Tuning a minibinder against a pyrroline-5-carboxylate reductase

The target is a Neisseriaceae protein of the pyrroline-5-carboxylate reductase family, whose enzymes carry out the last step of proline synthesis. The site combines the edge of a beta strand with neighbouring helices that offer both nonpolar and charged side chains.

Target sequence: TPGKIGLGVSGMYAEAEVSETDRRIADRIMKSVGLTVWLEVEAQMHSITGISGSGPAYVFYLLDALQNAAIRQGFDMAEARALSLATFKGAVALAEQTGEDFEKLQKNVTSKGGTTHEAVEAFRRHRVAEAISEGVCACVCRSQEMERQYQ

Starting binder, 64 residues: GKIKLTFYPGWVVIRFSNGSRTIVHVFLNDEVQRRIEDKTREIEDLGEVEAEFEYTDRPFTLNQ

Predicted starting complex, target first:
């Protein structure tokens, strides 16, 4: 998991009686395994499940899709896997290093009338962004449903 | 002050000396747990807390 290399995400919720000093101690502890995200409302713990809790699965889903697309282009399995992993790793590293908005990074590698432009337009026509949002919502809804079932 | 960390599947609950809690959603496995424990012991070695760990396979829900 990303947490075993210090790149995980922890959703943090403090009961009202937790002092600022104690919150800082909790924060320091959990930063040992990655990013901490402090939530003001307990119900938001379900929301973070939909982003970072299940998020690795979404990334594996997308990596698999890219790998399969590479296989359709004639790459063998080992090549398709290596290309897919390197592409995601490189893009994420660049985004972190520069701190730039994702839309701007996308524009910087997209020329008018170019190959990337055509691909992104196809993704827009198929409403990929909306599908991702719907998937996150389904995950959050299921998390809330499970909480009610175990009350 | 004293703190107690309880490790559940997918959660860490940090209980403070006044009985209050910080609830943490995090993906846990043996390596992640060890990193959390090591950091907690580091803070304890600095004299900031007295730490106790508890482990369970019971599921955690936000309303328990």
């Amino acid at each position: 998991t990303p947490g075993k290399i210090g790149l995980g995400v922890s959703g943090m919720y403090a009961e009202a009686e937790v002092s600022e000093t104690d919150r800082r101690i909790a924060d320091r502890i959990m930063k040992s395994v990655g990013l901490t995200v402090w939530l003001e409302v307990e119900a938001q713990m379900h929301s973070i499940t939909g982003i970072s809790g299940s998020g690795p699965a979404y990334v594996f889903y997308l990596l698999d899709a890219l790998q399969n697309a590479a296989i359709r282009q004639g790459f063998d399995m080992a090549e398709a896997r290596a290309l897919s992993l390197a592409t995601f790793k490189g893009a994420v590293a660049l985004a972190e290093q520069t701190g730039e908005d994702f839309e701007k990074l996308q524009k910087n590698v997209t020329s008018k009338g170019g190959t990337t432009h055509e691909a992104v337009e196809a993704f827009r026509r198929h409403r990929v962004a909306e599908a991702i949002s719907e998937g996150v919502c389904a995950c959050v809804c299921r998390s809330q449903e499970m909480e009610r079932q175990y009350q | 002050g004293k703190i107690k960390l309880t490790f559940y599947p997918g959660w860490v609950v940090i209980r403070f000396s006044n009985g209050s809690r910080t609830i943490v959603h995090v993906f846990l496995n043996d390596e992640v747990q060890r990193r959390i424990e090591d950091k907690t012991r580091e803070i304890e070695d600095l004299g900031e807390v007295e730490a106790e760990f508890e482990y369970t396979d019971r599921p955690f829900t936000l309303n328990q």

All structures and binding outcomes here are computed rather than measured.

At the start, binder R21, I23 and H25, in the third strand, form backbone hydrogen bonds with target E15, Y13 and G11. The binder's helix lies against target I29, S32 and V33, and its tail reaches target E147. Each design adds binder mutations to the parent, meaning the best design so far.

What does I14V+I23W+L62R do? Predicted affinity is about the same, so the parent stays. In the third strand, W23 keeps its backbone bond and spreads over target Y13, E15 and E42. In the tail, R62 trades packing on target M45 and H46 for salt bridges to E42 and E147, while the shorter V14 in the second strand loses target A26. Gains and losses may cancel.

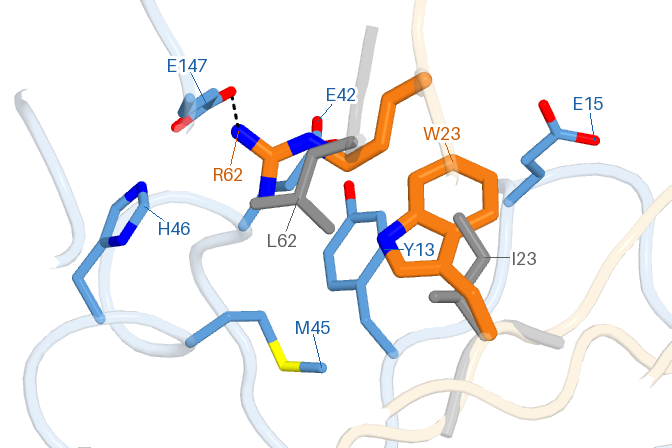
I23W and L62R near target Y13, E42 and E147, with old side chains gray, new ones orange and target residues blue. Each close-up shows one of several predicted models, with close polar atoms joined by dashes; the discussion ignores those that don't recur across predictions.

How does I36T fare in the binder's helix? It comes out level in the prediction and is set aside. Isoleucine rests on target M30 and V33, which the smaller, more polar threonine only grazes. Binder R35 gains packing against target S32, perhaps compensating.

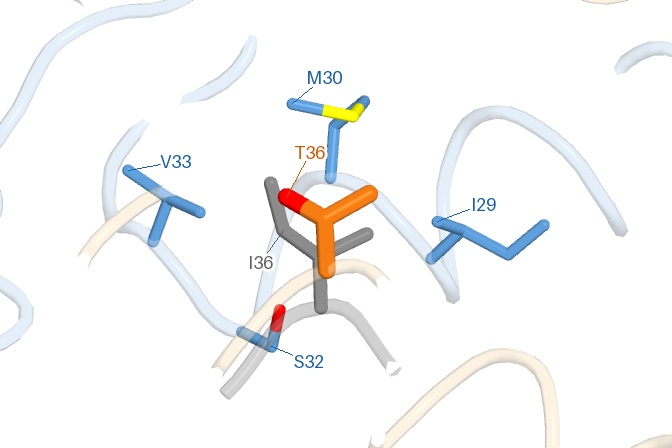
I36T beside target I29, M30, S32 and V33.

What follows from L5G+I23Q+E48A? This design is predicted to bind worse and is dropped. Q23 keeps the backbone bond and reaches target M45, but A48 removes a loop's salt bridge to target R28, and G5 loses a faint contact with target I29. Glycine may also loosen the first strand, though no single mutation can be blamed.

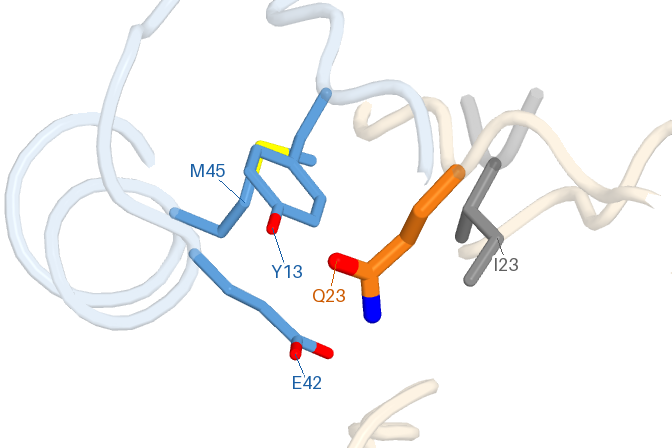
I23Q with target Y13, E42 and M45.

Does E31L, in the helix, make a difference? Predicted affinity hardly moves, and the parent remains. Glutamate and leucine both lie against target K4, suggesting that this contact does not depend on a negative charge.

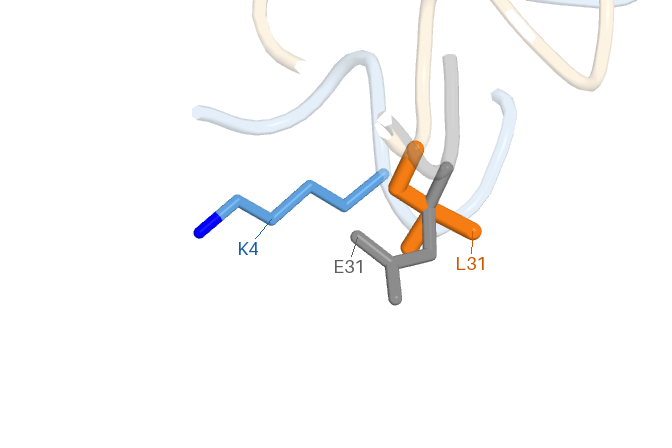
E31L next to target K4.

What about H25L in the third strand? It is predicted to bind about as well as the parent and is not kept. Leucine preserves the backbone bond to target G11 and the contact with T49, while adding target M45. That extra nonpolar contact brings no evident benefit.

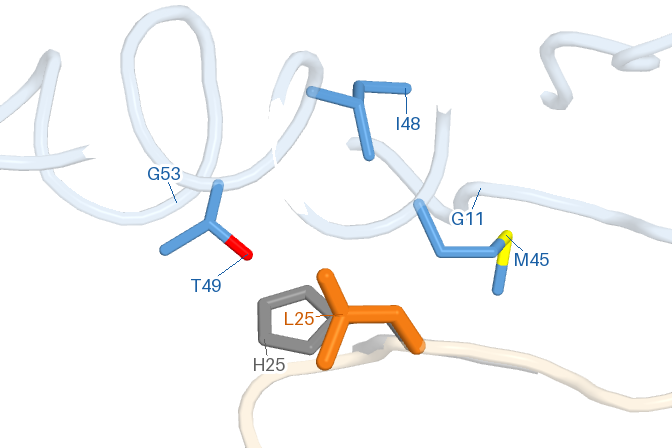
H25L among target G11, M45, I48 and T49.

How does the binder respond to F27Y? The prediction is essentially unchanged, so F27 stays. Either ring at this loop position leans on target T1, and tyrosine's hydroxyl finds no steady hydrogen-bond partner on the target.

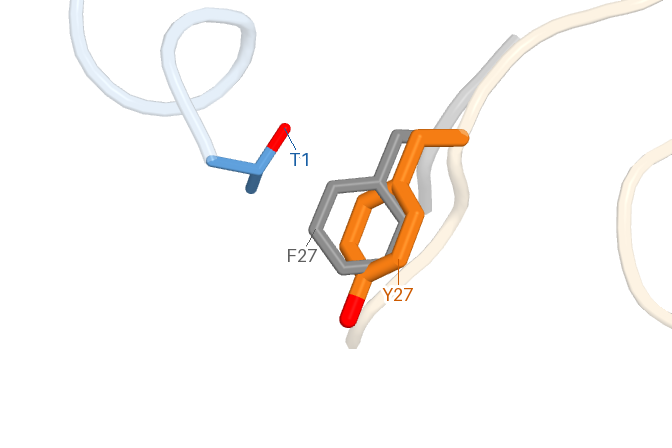
F27Y alongside target T1.

Where does I3L+V32A+L62M land? It comes out even with the parent in the prediction and is left behind. L3, like isoleucine, only brushes target I25 and I29. In the helix, A32 gives up target G3 and K4 and most of its contact with V33, while M62 keeps target E42 and E147 but loses M45 and H46. The lost packing appears dispensable in this combination.

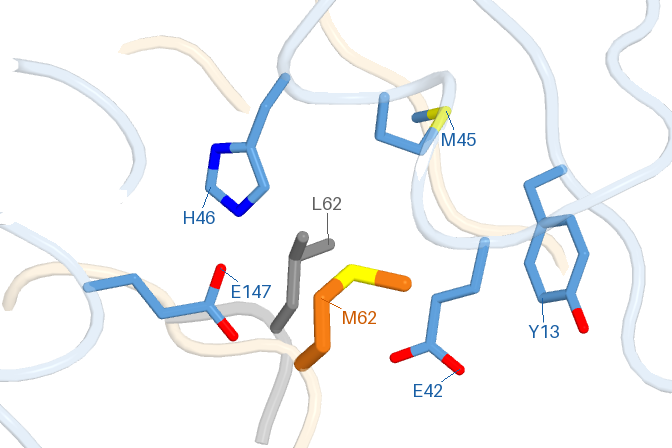
L62M near target E42, M45, H46 and E147.

What happens with W11F+E31D+T61N? Predicted affinity is similar, and the parent stands. The smaller ring of F11, in the second strand, loses target M45, though binder I23 picks up that contact and may make up for it. D31 and N61 retain only faint contact with their respective target partners, K4 and E147.

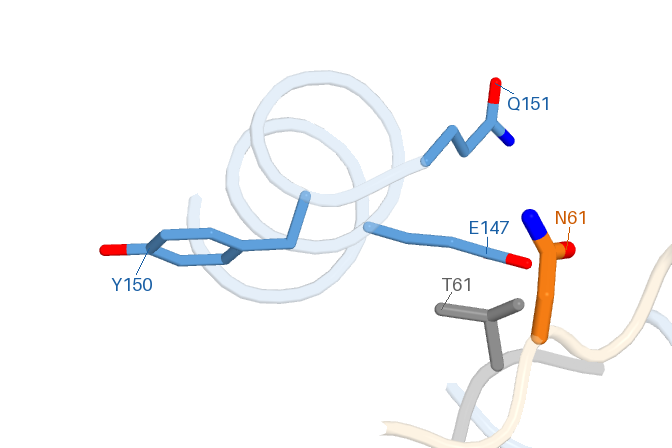
T61N with target E147, Y150 and Q151.

Does F16W+L46N+N63D shift the balance? The design is predicted to bind much as before and is not adopted. In the second strand, W16 extends beyond target V18 and D22 to I25 and A26. In the tail, D63 hydrogen-bonds to target Q151 but puts a negative charge near target E147, which could offset the added packing. Binder position 46 skims target R28 either way.

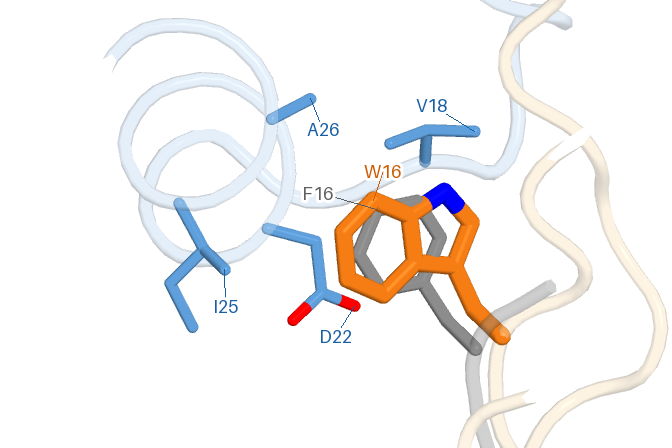
F16W beside target V18, D22, I25 and A26.

What comes of H25R+V26I+L62F? Predicted affinity is higher, and this design becomes the parent. R25 keeps the backbone bond to target G11 and the packing on T49, while its long side chain reaches target I48 and hydrogen-bonds to T49. In the adjoining loop, I26 adds target V33 to S10 and M30. The ring of F62 gains target Y13 and gives up H46. Fuller packing around an intact strand pairing plausibly helps, but the credit belongs to the three mutations together.

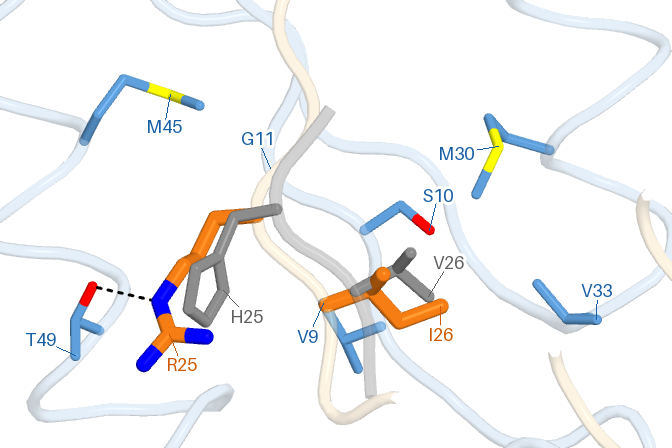
H25R and V26I among target S10, G11, M30, V33 and T49.

What does G1M do at the start of the first strand? It comes out level with the new parent in the prediction and is not retained. Methionine reaches target I25, where glycine has no steady contact, while binder F62 loses its packing against target E147.

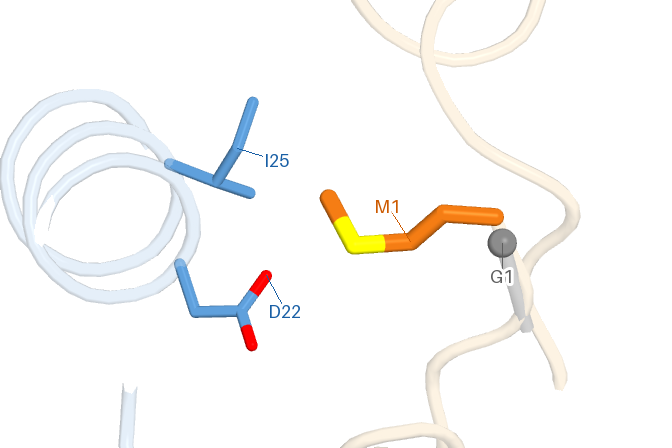
G1M near target D22 and I25.

How does F16K+R21I+R25Y compare? It comes out behind in the prediction, so the parent stays. K16 forms a salt bridge with target D22 but leaves V18. I21 touches target V18 while losing the salt bridge and backbone bonds to E15. Y25 lies against target V9, without the bonds to G11 and T49. Disrupted pairing at both ends of the third strand is a likely cause, although the mutations are not tested separately.

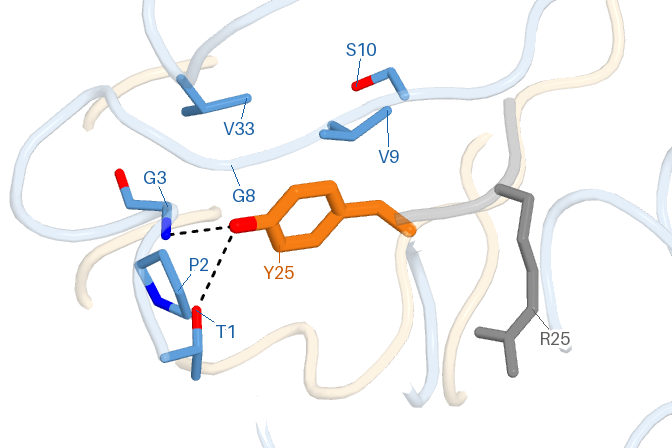
R25Y with target G8, V9, S10 and V33.

Does V24I matter in the middle of that strand? Predicted affinity is about equal, and valine stays. Both branched side chains sit against target S10, M12 and M30, so the extra carbon seems to fit without reaching a new partner.

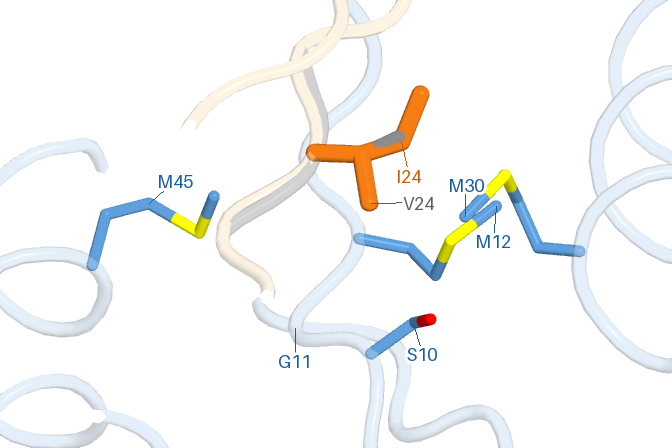
V24I beside target S10, M12 and M30.

What is the effect of I3K+F27Y+T61S? Predicted affinity is far lower, and the design is discarded. K3 loses a light contact with target I29, Y27 still rests on target T1, and S61 exchanges packing on target E147 and Y150 for hydrogen bonds to E42 and E147. Elsewhere the third strand gains some contacts, but binder I14 and T22 lose target A26, and binder K39 loses target I29. Since F27Y alone is neutral in the earlier parent, suspicion falls on the new charge in the first strand or the altered tail, without settling on either.

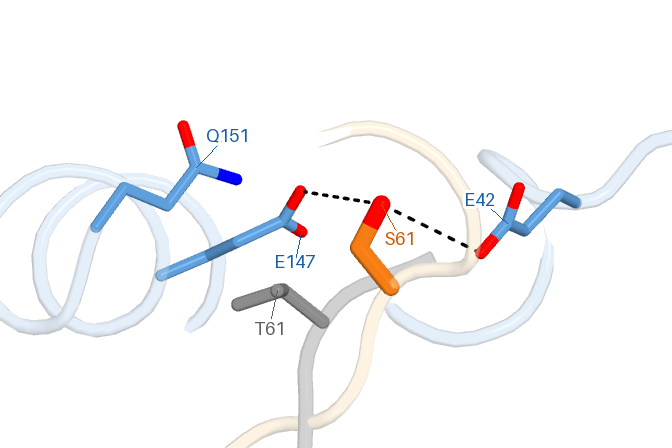
T61S near target E42, E147 and Q151, with the old binder laid onto the new pose.

What does I36T do in the current parent? It is predicted to bind better and is carried forward. Threonine again gives up firm packing on target M30 and V33 for glancing contact, and this time binder I26 gains target V9. A smaller residue at position 36 may let the mutated loop settle, although the contacts do not fully explain the gain. A mutation that is neutral in one parent can matter in another.

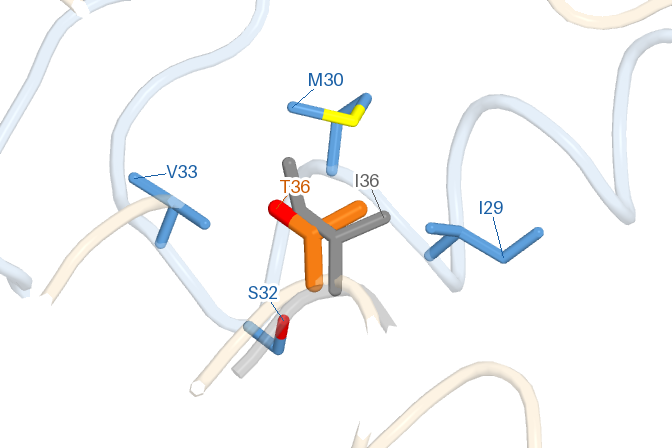
I36T with target I29, M30, S32 and V33.

How does G1M+T22V+N29T turn out? It is predicted to bind about equally well, leaving the parent in place. M1 again meets target I25, and V22 in the third strand adds target A14 and V18 to A26 and W38. Loop position 29 has no steady target contact before or after. Binder F16 loses target V18 and binder T40 loses target I29, so packing seems to be redistributed more than improved.

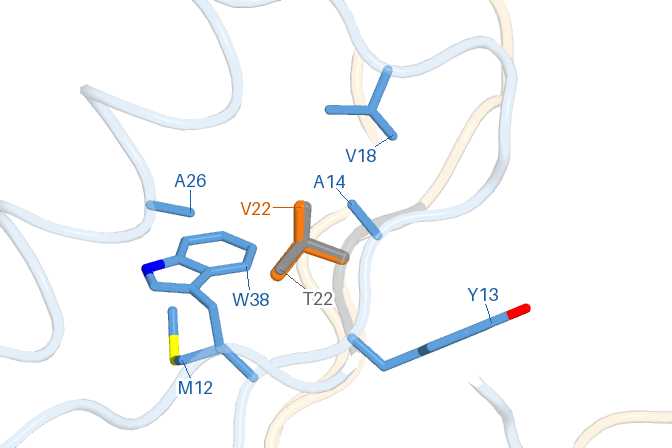
T22V among target A14, V18, A26 and W38.

The best design overall carries H25R+V26I+I36T+L62F. It is predicted to bind far better than the starting binder, and its interface is modelled with confidence.

Final sequence: GKIKLTFYPGWVVIRFSNGSRTIVRIFLNDEVQRRTEDKTREIEDLGEVEAEFEYTDRPFTFNQ

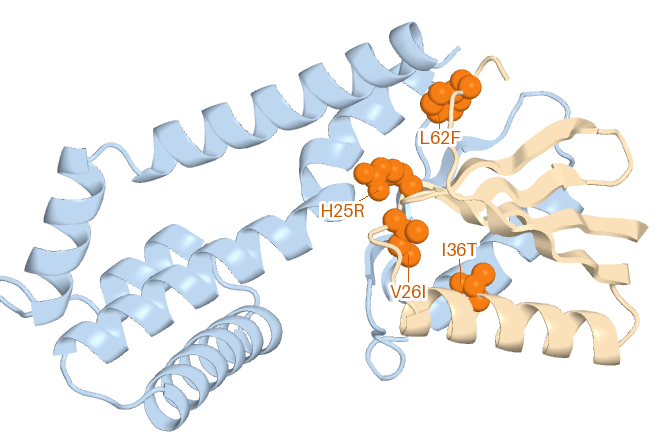
The final complex, with the target pale blue, the binder pale orange and side chains that differ from the start as orange spheres.

Against this target, the predictions favor a binder strand whose positions 21, 23 and 25 pair with the backbone of target E15, Y13 and G11. Arginine suits both ends, forming a salt bridge to target E15 and a hydrogen bond to target T49. Branched nonpolar residues at binder positions 24 and 26 cover target S10, M12, M30 and V33, while binder I14 and F16 cover target A26 and V18. In the tail, the favored design has T61 against target Y150 and an aromatic F62 against target Y13 and M45. The smaller threonine at binder position 36 is favored once R25, I26 and F62 are present.

The predictions disfavor combinations that break the strand pairing, remove the salt bridge from binder E48 to target R28, or put glycine or lysine in place of the first strand's nonpolar residues, though each warning rests on mutations made in groups. Simply adding nonpolar contact, as at binder positions 1 and 22, brings no clear predicted gain.